# Substitutions in a nanobody against a CENP-V/GFA domain protein

The target, a CENP-V/GFA domain-containing protein from Dothideomycetes, presents a chemically mixed site. Nonpolar isoleucine, phenylalanine and proline side chains lie among charged and amide groups, so a binder must cover greasy surface without stranding polar atoms away from water. All structures and binding effects described here are computed rather than measured.

Target sequence: MSTYKGVCHCKHHQWEVTLNDEQSKHILCHCDTCKILGGGAFTMNQIIPKSALKITQGGEPSKYTYKGDSGNSVDCYYCPHCTTHIYHHQQVMGPDTIILRTSLLPEGRKNFDVGAEIYGKDKMKWEKEVAHTFDVLPPQ

Starting nanobody sequence: QLQLVESGGGLVQAGGSMRLSCAASRNIKTTDMGWHRQAPGKQRELVAKISFRRIKYADSVKGRFTISRDNTKNTVYLQMNSLKVEDTAVYYCAALDPVWLVYYWGQGTQVTVSS

Folding the sequences together gives this model.
């Protein structure tokens, strides 16, 4: 288990996340929503228990809610001062699971390998495969 | 669904060598793979793990066992040298689903080291 620090761009929100070795990796999501919300070709994520995340400064982030492909809610948590997206919660994953933006961990940016790519059906033609790519998601 | 099939186990004398194989049903290039073992009456324990960039061994096998991967055959190997009676166990291949972080297990192969 390792504890990593995270900080938004303006440094108003700060957090710590405790990850095991298997969780200390990026999942790249290529879906169109990730491109729109993130402004890039993909987002860099990890699926973790909500209890693994501790906000250490800035209090509860602001929330933006939208409906996913299934019609279920997705709650995005962001810093209202600099718009940094910290994590999101998908209703379909239950109340105790969140998806953390691992690119916001300095150690994650520097040292995490890519563990998987998801929504590969939406990858741009110029992107190279860097890990096993699932068309949407692997079976649960 | 990822399926794993172990082979190569059997009876061997102490000091001998044996190689285990684990064939996977799909590409395992970036998949965390490993070998675990369970001796009678004991808990299953990690023996060796291979990830994209890293290899890890249990202290009890370090220097004697080598994990390797052939991505063209979707196969992971465990080379076991200088075998001891204490290495007697059922050896299981494991693979980590990289999204849900759920382990898939093979059925196991028996390794028996006789004195």
């Amino acid at each position: 288990m390792s504890t990593y620090k995270g900080v938004c761009h303006c440094k108003h929100h700060q957090w710590e996340v405790t990850l095991n070795d298997e969780q200390s990796k990026h999942i790249l999501c290529h879906c169109d929503t990730c491109k729109i919300l993130g402004g890039g070709a993909f987002t860099m994520n990890q699926i973790i228990p909500k209890s693994a995340l501790k906000i250490t400064q800035g209090g509860e982030p602001s929330k933006y809610t939208y409906k996913g492909d299934s019609g279920n809610s997705v709650d995005c948590y962001y810093c209202p001062h600099c718009t940094t997206h910290i994590y999101h919660h998908q209703q379909v994953m239950g109340p105790d699971t969140i998806i953390l933006r691992t690119s916001l961990l300095p150690e994650g940016r520097k040292n995490f390998d890519v563990g998987a790519e998801i929504y590969g059906k939406d990858k741009m033609k110029w992107e190279k495969e860097v890990a096993h790519t699932f068309d949407v998601l692997p079976p649960q | 669904q990822l399926q794993l099939v172990e082979s190569g186990g059997g009876l061997v004398q102490a000091g001998g060598s044996m190689r285990l194989s684990c064939a996977a049903s799909r590409n395992i290039k970036t998949t965390d793979m490993g070998w675990h073992r369970q001796a009678p009456g004991k808990q299953r324990e990690l023996v060796a793990k291979i990830s994209f960039r890293r290899i890890k061994y249990a202290d009890s096998v370090k220097g004697r066992f080598t994990i390797s991967r052939d991505n063209t055959k979707n196969t992971v190997y465990l080379q076991m040298n200088s075998l001891k009676v204490e290495d007697t166990a059922v050896y299981y291949c494991a693979a980590l689903d990289p999204v849900w972080l759920v382990y898939y297990w093979g059925q196991g192969t028996q390794v028996t080291v006789s004195s």

Numbering is sequential along each chain and follows no antibody scheme. Each trial modifies the parent sequence, meaning the best design up to that point.

## Trial 1

Arg26→Tyr/Thr30→Ile/Leu96→Asn/Val99→His greatly reduces predicted target engagement. In the parent, CDR1 residues Arg26 and Thr30 meet target His132, while CDR3 residues Leu96 and Val99 rest on target Glu22 and on Phe134 and Pro138, respectively. The variant has no reliable pose, and no single substitution can be blamed.

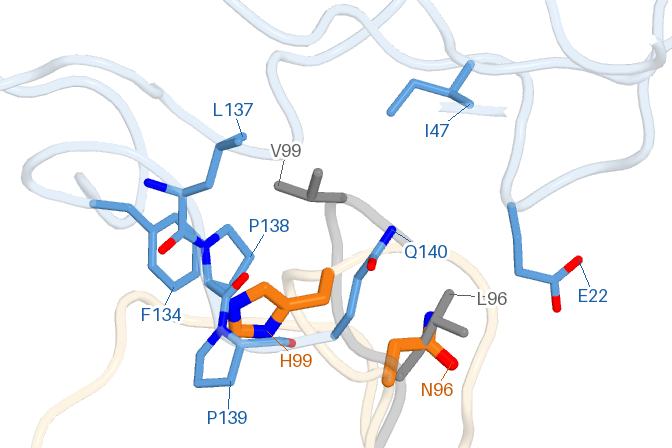
Val99→His/Leu96→Asn overlaid on the parent pose near target Glu22, Phe134 and Pro138, with old side chains gray, new ones orange and target residues blue. Throughout, dashed lines are the polar contacts of just the one model drawn; the description keeps to bonds found in a majority of the models.

## Trial 2

In the Trp100→Phe variant, the modelled hold on the target is weaker. The CDR3 tryptophan contacts target Ile47, Met93, Leu137, Pro138 and Gln140, and hydrogen-bonds to the backbone at Pro138 and Pro139. The variant's placement is uncertain, but the smaller ring and missing indole NH plausibly explain the loss.

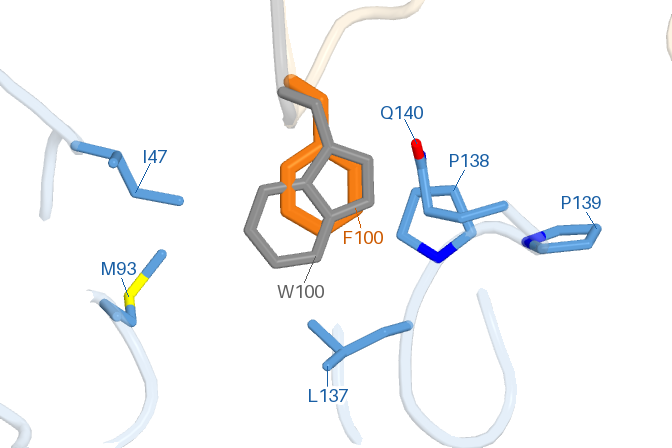
Trp100→Phe near target Ile47, Met93 and Pro138.

## Trial 3

Thr30→Ser/Arg53→Tyr/Pro98→Met/Trp100→His is predicted to impair binding severely. Besides the indole, it removes the CDR2 arginine that pairs with target Asp113 and the CDR3 proline lying against target Ala116 and Phe134. No dependable pose emerges to show what replaces them.

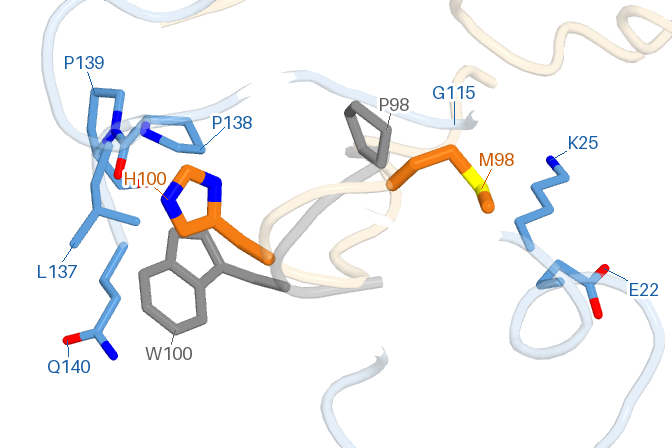
Trp100→His/Pro98→Met overlaid on the parent pose near target Gly115 and Pro138.

## Trial 4

With Leu96→Tyr/Pro98→Lys/Val99→Ile/Trp100→His, the computed hold loosens sharply. All four CDR3 positions touch the target in the parent. Adding charge and shrinking the ring may suit their largely nonpolar surroundings poorly, although the new contacts are unresolved.

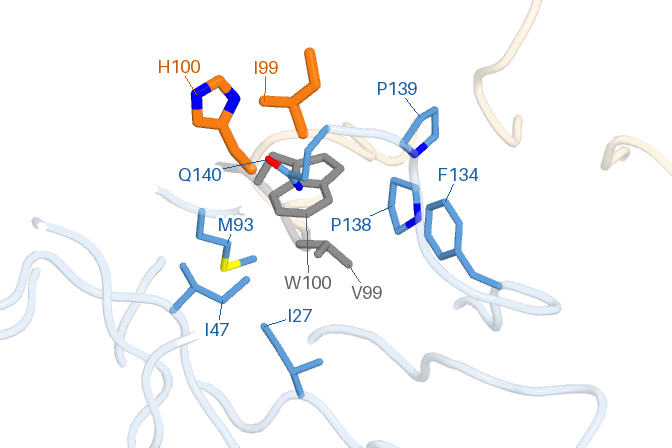
Trp100→His/Val99→Ile near target Ile47, Met93 and Phe134.

## Trial 5

The predicted effect of Lys29→Arg/Asp32→Asn/Trp100→Phe/Val102→Ile is unfavorable for binding. Binder Lys29 and Val102 have no persistent contacts, whereas Asp32 forms a salt bridge with target Lys25. The variant cannot be placed confidently, and Trp100→Phe, detrimental alone, may be enough to explain the decline.

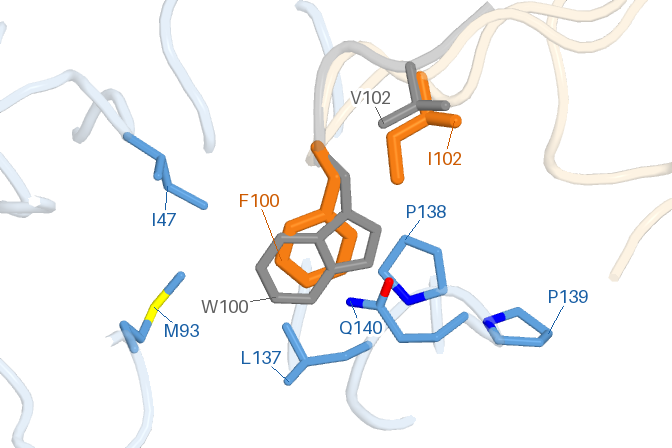
Trp100→Phe/Val102→Ile near target Met93, Pro139 and Gln140.

## Trial 6

Arg26→Lys/Arg53→Gln/Val99→Ala/Tyr104→Trp leaves modelled engagement far below the parent's. Glutamine cannot keep the salt bridge to target Asp113, alanine offers less surface to target Phe134 and Pro138, and binder Tyr104 only grazes target Pro139 beforehand. Without a settled pose, the cause remains open.

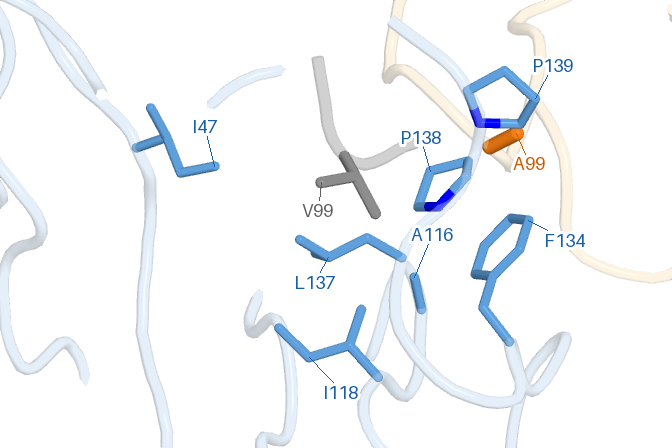
Val99→Ala overlaid on the parent pose near target Phe134 and Pro138.

## Trial 7

In the Asp97→Gln variant, the predicted hold is much stronger, and it becomes the parent sequence. Both CDR3 side chains lie against target Pro138, and binder Trp100 actually loses packing on target Leu137 and Pro138, so the contacts do not explain the gain. A neutral amide may cost less to withdraw from water than a carboxylate.

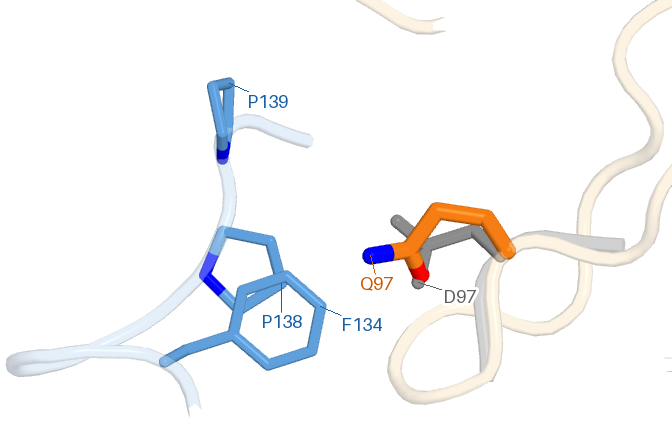
Asp97→Gln near target Phe134, Pro138 and Pro139.

## Trial 8

Leu101→Tyr is expected to impair binding greatly. This CDR3 residue stays against target Glu22 and Gln23 and adds a hydrogen bond to Gln46. Binder Trp100 regains its lost packing, while Arg26 leaves target His132. The added contacts do not explain the loss; the larger ring may fit awkwardly.

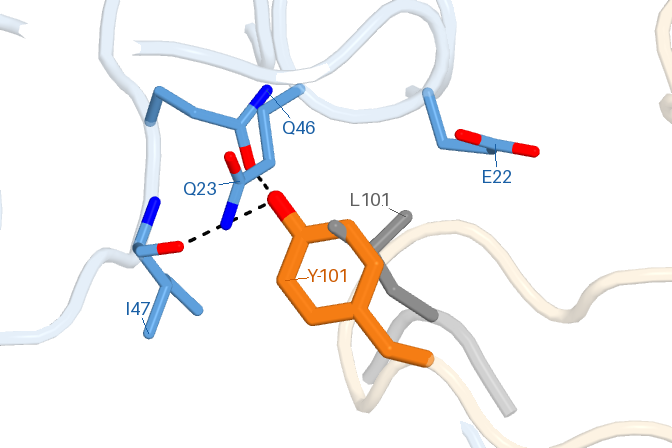
Leu101→Tyr near target Glu22, Gln23 and Gln46.

## Trial 9

With Phe52→Tyr, the modelled hold is essentially unchanged, and the parent is retained. The CDR2 ring goes from brushing target Asp113 to resting against it, with no evident benefit from the hydroxyl.

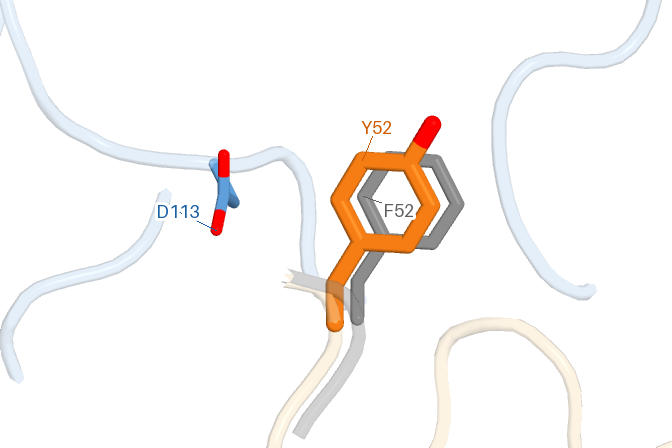
Phe52→Tyr beside target Asp113.

## Trial 10

The computed effect of Val99→Phe is roughly neutral, and it is not carried forward. The ring keeps target Pro138 and trades Phe134 for Ile27, Ile47, Ile118 and Leu137. The pose shifts, bringing binder Thr30 and Asp32 against target His132 but breaking the salt bridges from binder Asp32 and Lys49 to target Lys25 and Glu22. Gains and losses may cancel.

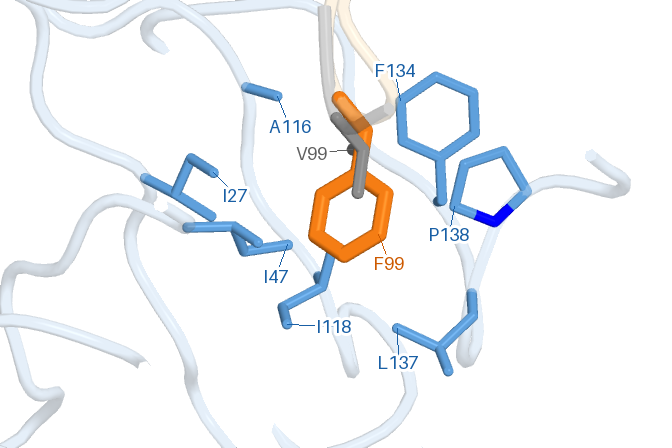
Val99→Phe among target Ile27, Ile47, Ile118 and Leu137.

## Trial 11

Phe52→Tyr/Arg53→Tyr/Leu101→Ser/Tyr103→Phe sharply reduces predicted engagement. Both new tyrosines hydrogen-bond to target Glu129, but the salt bridge to Asp113 disappears. In CDR3, serine gives up leucine's packing on target Glu22 and Gln23, and Phe103 loses the hydrogen bond to Glu22. These losses presumably outweigh the gains.

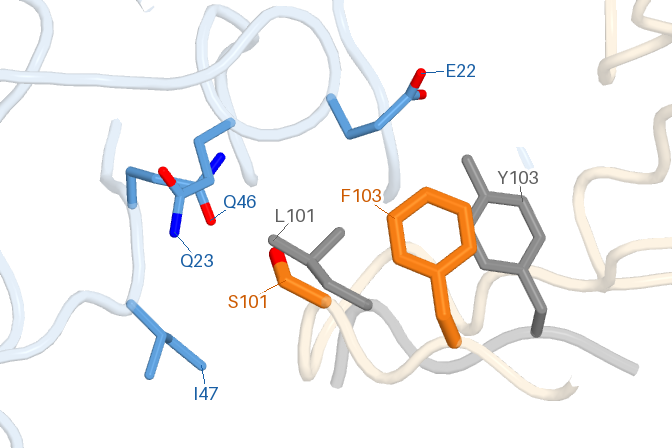
Leu101→Ser/Tyr103→Phe near target Glu22, Gln23 and Gln46.

## Trial 12

In the Asp32→Thr variant, the modelled hold is much weaker. The CDR1 salt bridge to target Lys25 gives way to a glancing contact. This suggests that the carboxylate matters, though perhaps not for that pairing alone: in trial 10, Asp32 exchanges it for a hydrogen bond to target His132 without net penalty.

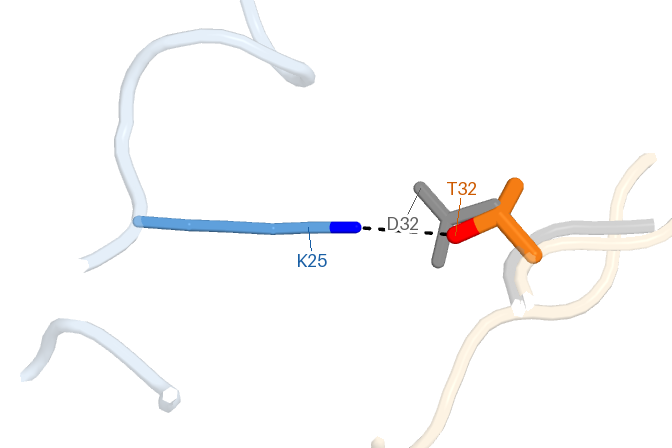
Asp32→Thr beside target Lys25.

## Trial 13

Thr31→Tyr is predicted to improve binding and joins the parent sequence. The CDR1 threonine has no stable contact and tyrosine only skims target His132, so the benefit may be indirect. Binder Thr30 gains packing on target Phe134, as does binder Phe52 on target Glu129. Against this, binder Arg26 leaves target His132, Arg53 loses its salt bridge, and Lys49 approaches the like-charged target Lys25.

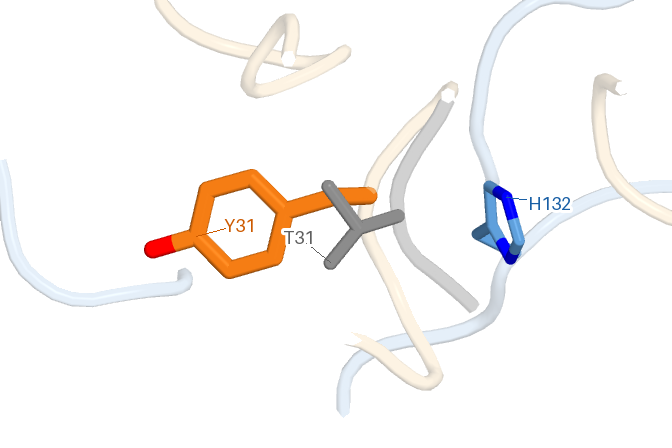
Thr31→Tyr beside target His132, with the old binder overlaid on the new pose.

## Trial 14

With Thr30→Gly/Phe52→Tyr/Pro98→Trp/Val99→Trp, the computed hold loosens greatly. Parent residues Thr30, Pro98 and Val99 all contact target Phe134. Glycine removes one side chain, and adjacent tryptophans may overcrowd CDR3, but there is no reliable pose to confirm this.

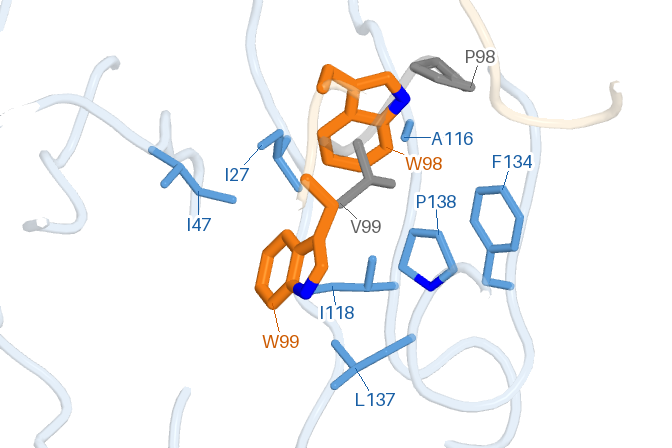
Val99→Trp/Pro98→Trp near target Ala116, Ile118 and Phe134.

## Trial 15

The predicted effect of Tyr31→Pro/Ser51→Thr/Arg54→Lys/Pro98→Gln is strongly unfavorable. Pro31 discards the beneficial tyrosine, and Gln98 keeps target Phe134 but loses Ala116 and His132. In CDR2, Thr51 remains peripheral, while Lys54 exchanges a hydrogen bond to the target Val114 backbone for a salt bridge with Asp113. The individual costs cannot be separated.

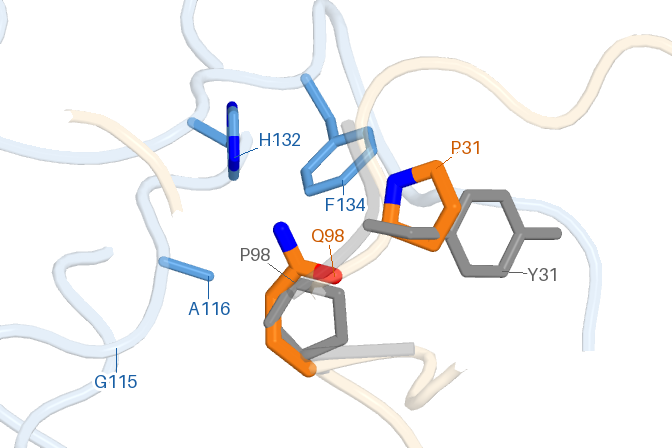
Pro98→Gln/Tyr31→Pro near target Ala116, His132 and Phe134.

## Trial 16

Thr30→Tyr/Phe52→Gly/Arg54→Asn/Pro98→Tyr improves modelled engagement, and all four substitutions are carried forward. Tyr30 extends from target Phe134 to Pro138 and Pro139. Tyr98 leaves proline's partners for target Glu22, Lys25, Ile27 and Gly115, hydrogen-bonding to Gln46 and the Glu22 backbone.

In CDR2, Gly52 keeps only the backbone hydrogen bond to target His132, Asn54 disengages, and Arg53 pairs with target Glu129. The tyrosines may outweigh the contacts shed there and at binder Leu96 and Trp100, but no substitution is tested alone.

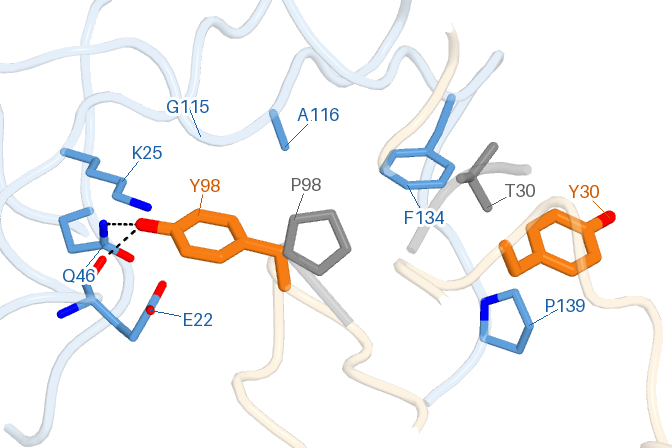
Pro98→Tyr/Thr30→Tyr near target Glu22, Gln46, Phe134 and Pro139.

## Trial 17

In the Tyr30→Lys/Ser51→Leu/Tyr98→Leu/Trp100→Asp variant, the predicted hold is far weaker. Ser51 is marginal in the parent, but the other substitutions remove three interface rings. Charges replace those lying on target Phe134 and on Met93 and Leu137, a likely mismatch, although the new pose is undetermined.

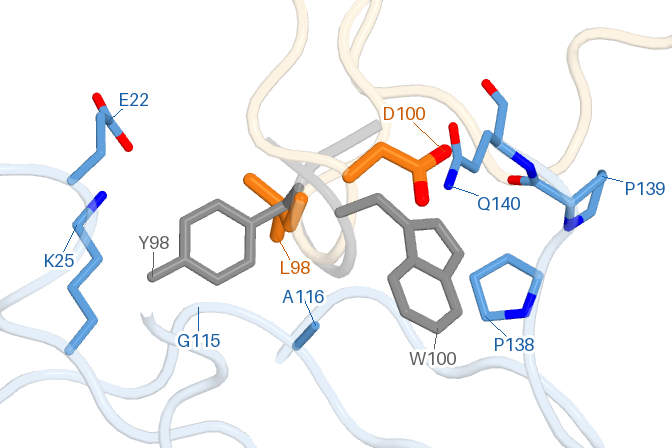
Tyr98→Leu/Trp100→Asp overlaid on the parent pose near target Glu22, Lys25 and Pro138.

## Final design and target preferences

The trial 16 variant ranks best, with a confidently modelled interface and predicted binding far better than the start. It carries Thr30→Tyr/Thr31→Tyr/Phe52→Gly/Arg54→Asn/Asp97→Gln/Pro98→Tyr.

Final sequence: QLQLVESGGGLVQAGGSMRLSCAASRNIKYYDMGWHRQAPGKQRELVAKISGRNIKYADSVKGRFTISRDNTKNTVYLQMNSLKVEDTAVYYCAALQYVWLVYYWGQGTQVTVSS

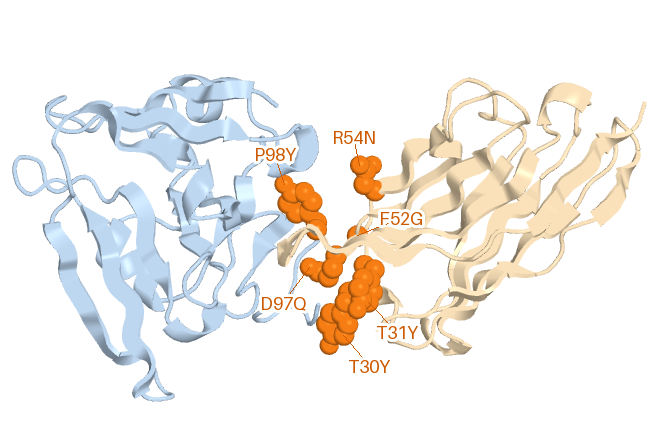
The final complex, with the target pale blue, the binder pale orange and side chains differing from the start as orange spheres.

The predictions favor aromatic and nonpolar cover over target Phe134 and the Leu137–Gln140 loop, supplied by binder Tyr30, Val99 and Trp100. Single substitutions support tryptophan over phenylalanine at binder position 100, neutral glutamine over aspartate at 97, tyrosine over threonine at 31 and leucine over tyrosine at 101. Position 99 tolerates valine or phenylalanine.

Around this core, the favored design matches polar groups: binder Asp32 and the backbones of Lys29 and Gly52 meet target His132, binder Arg53 pairs with target Glu129, and binder Tyr98 reaches target Gln46. The predictions argue against removing the Asp32 carboxylate or shrinking Trp100 and, less directly, against placing charge on the nonpolar patch. An extra hydrogen bond alone does not ensure better predicted binding.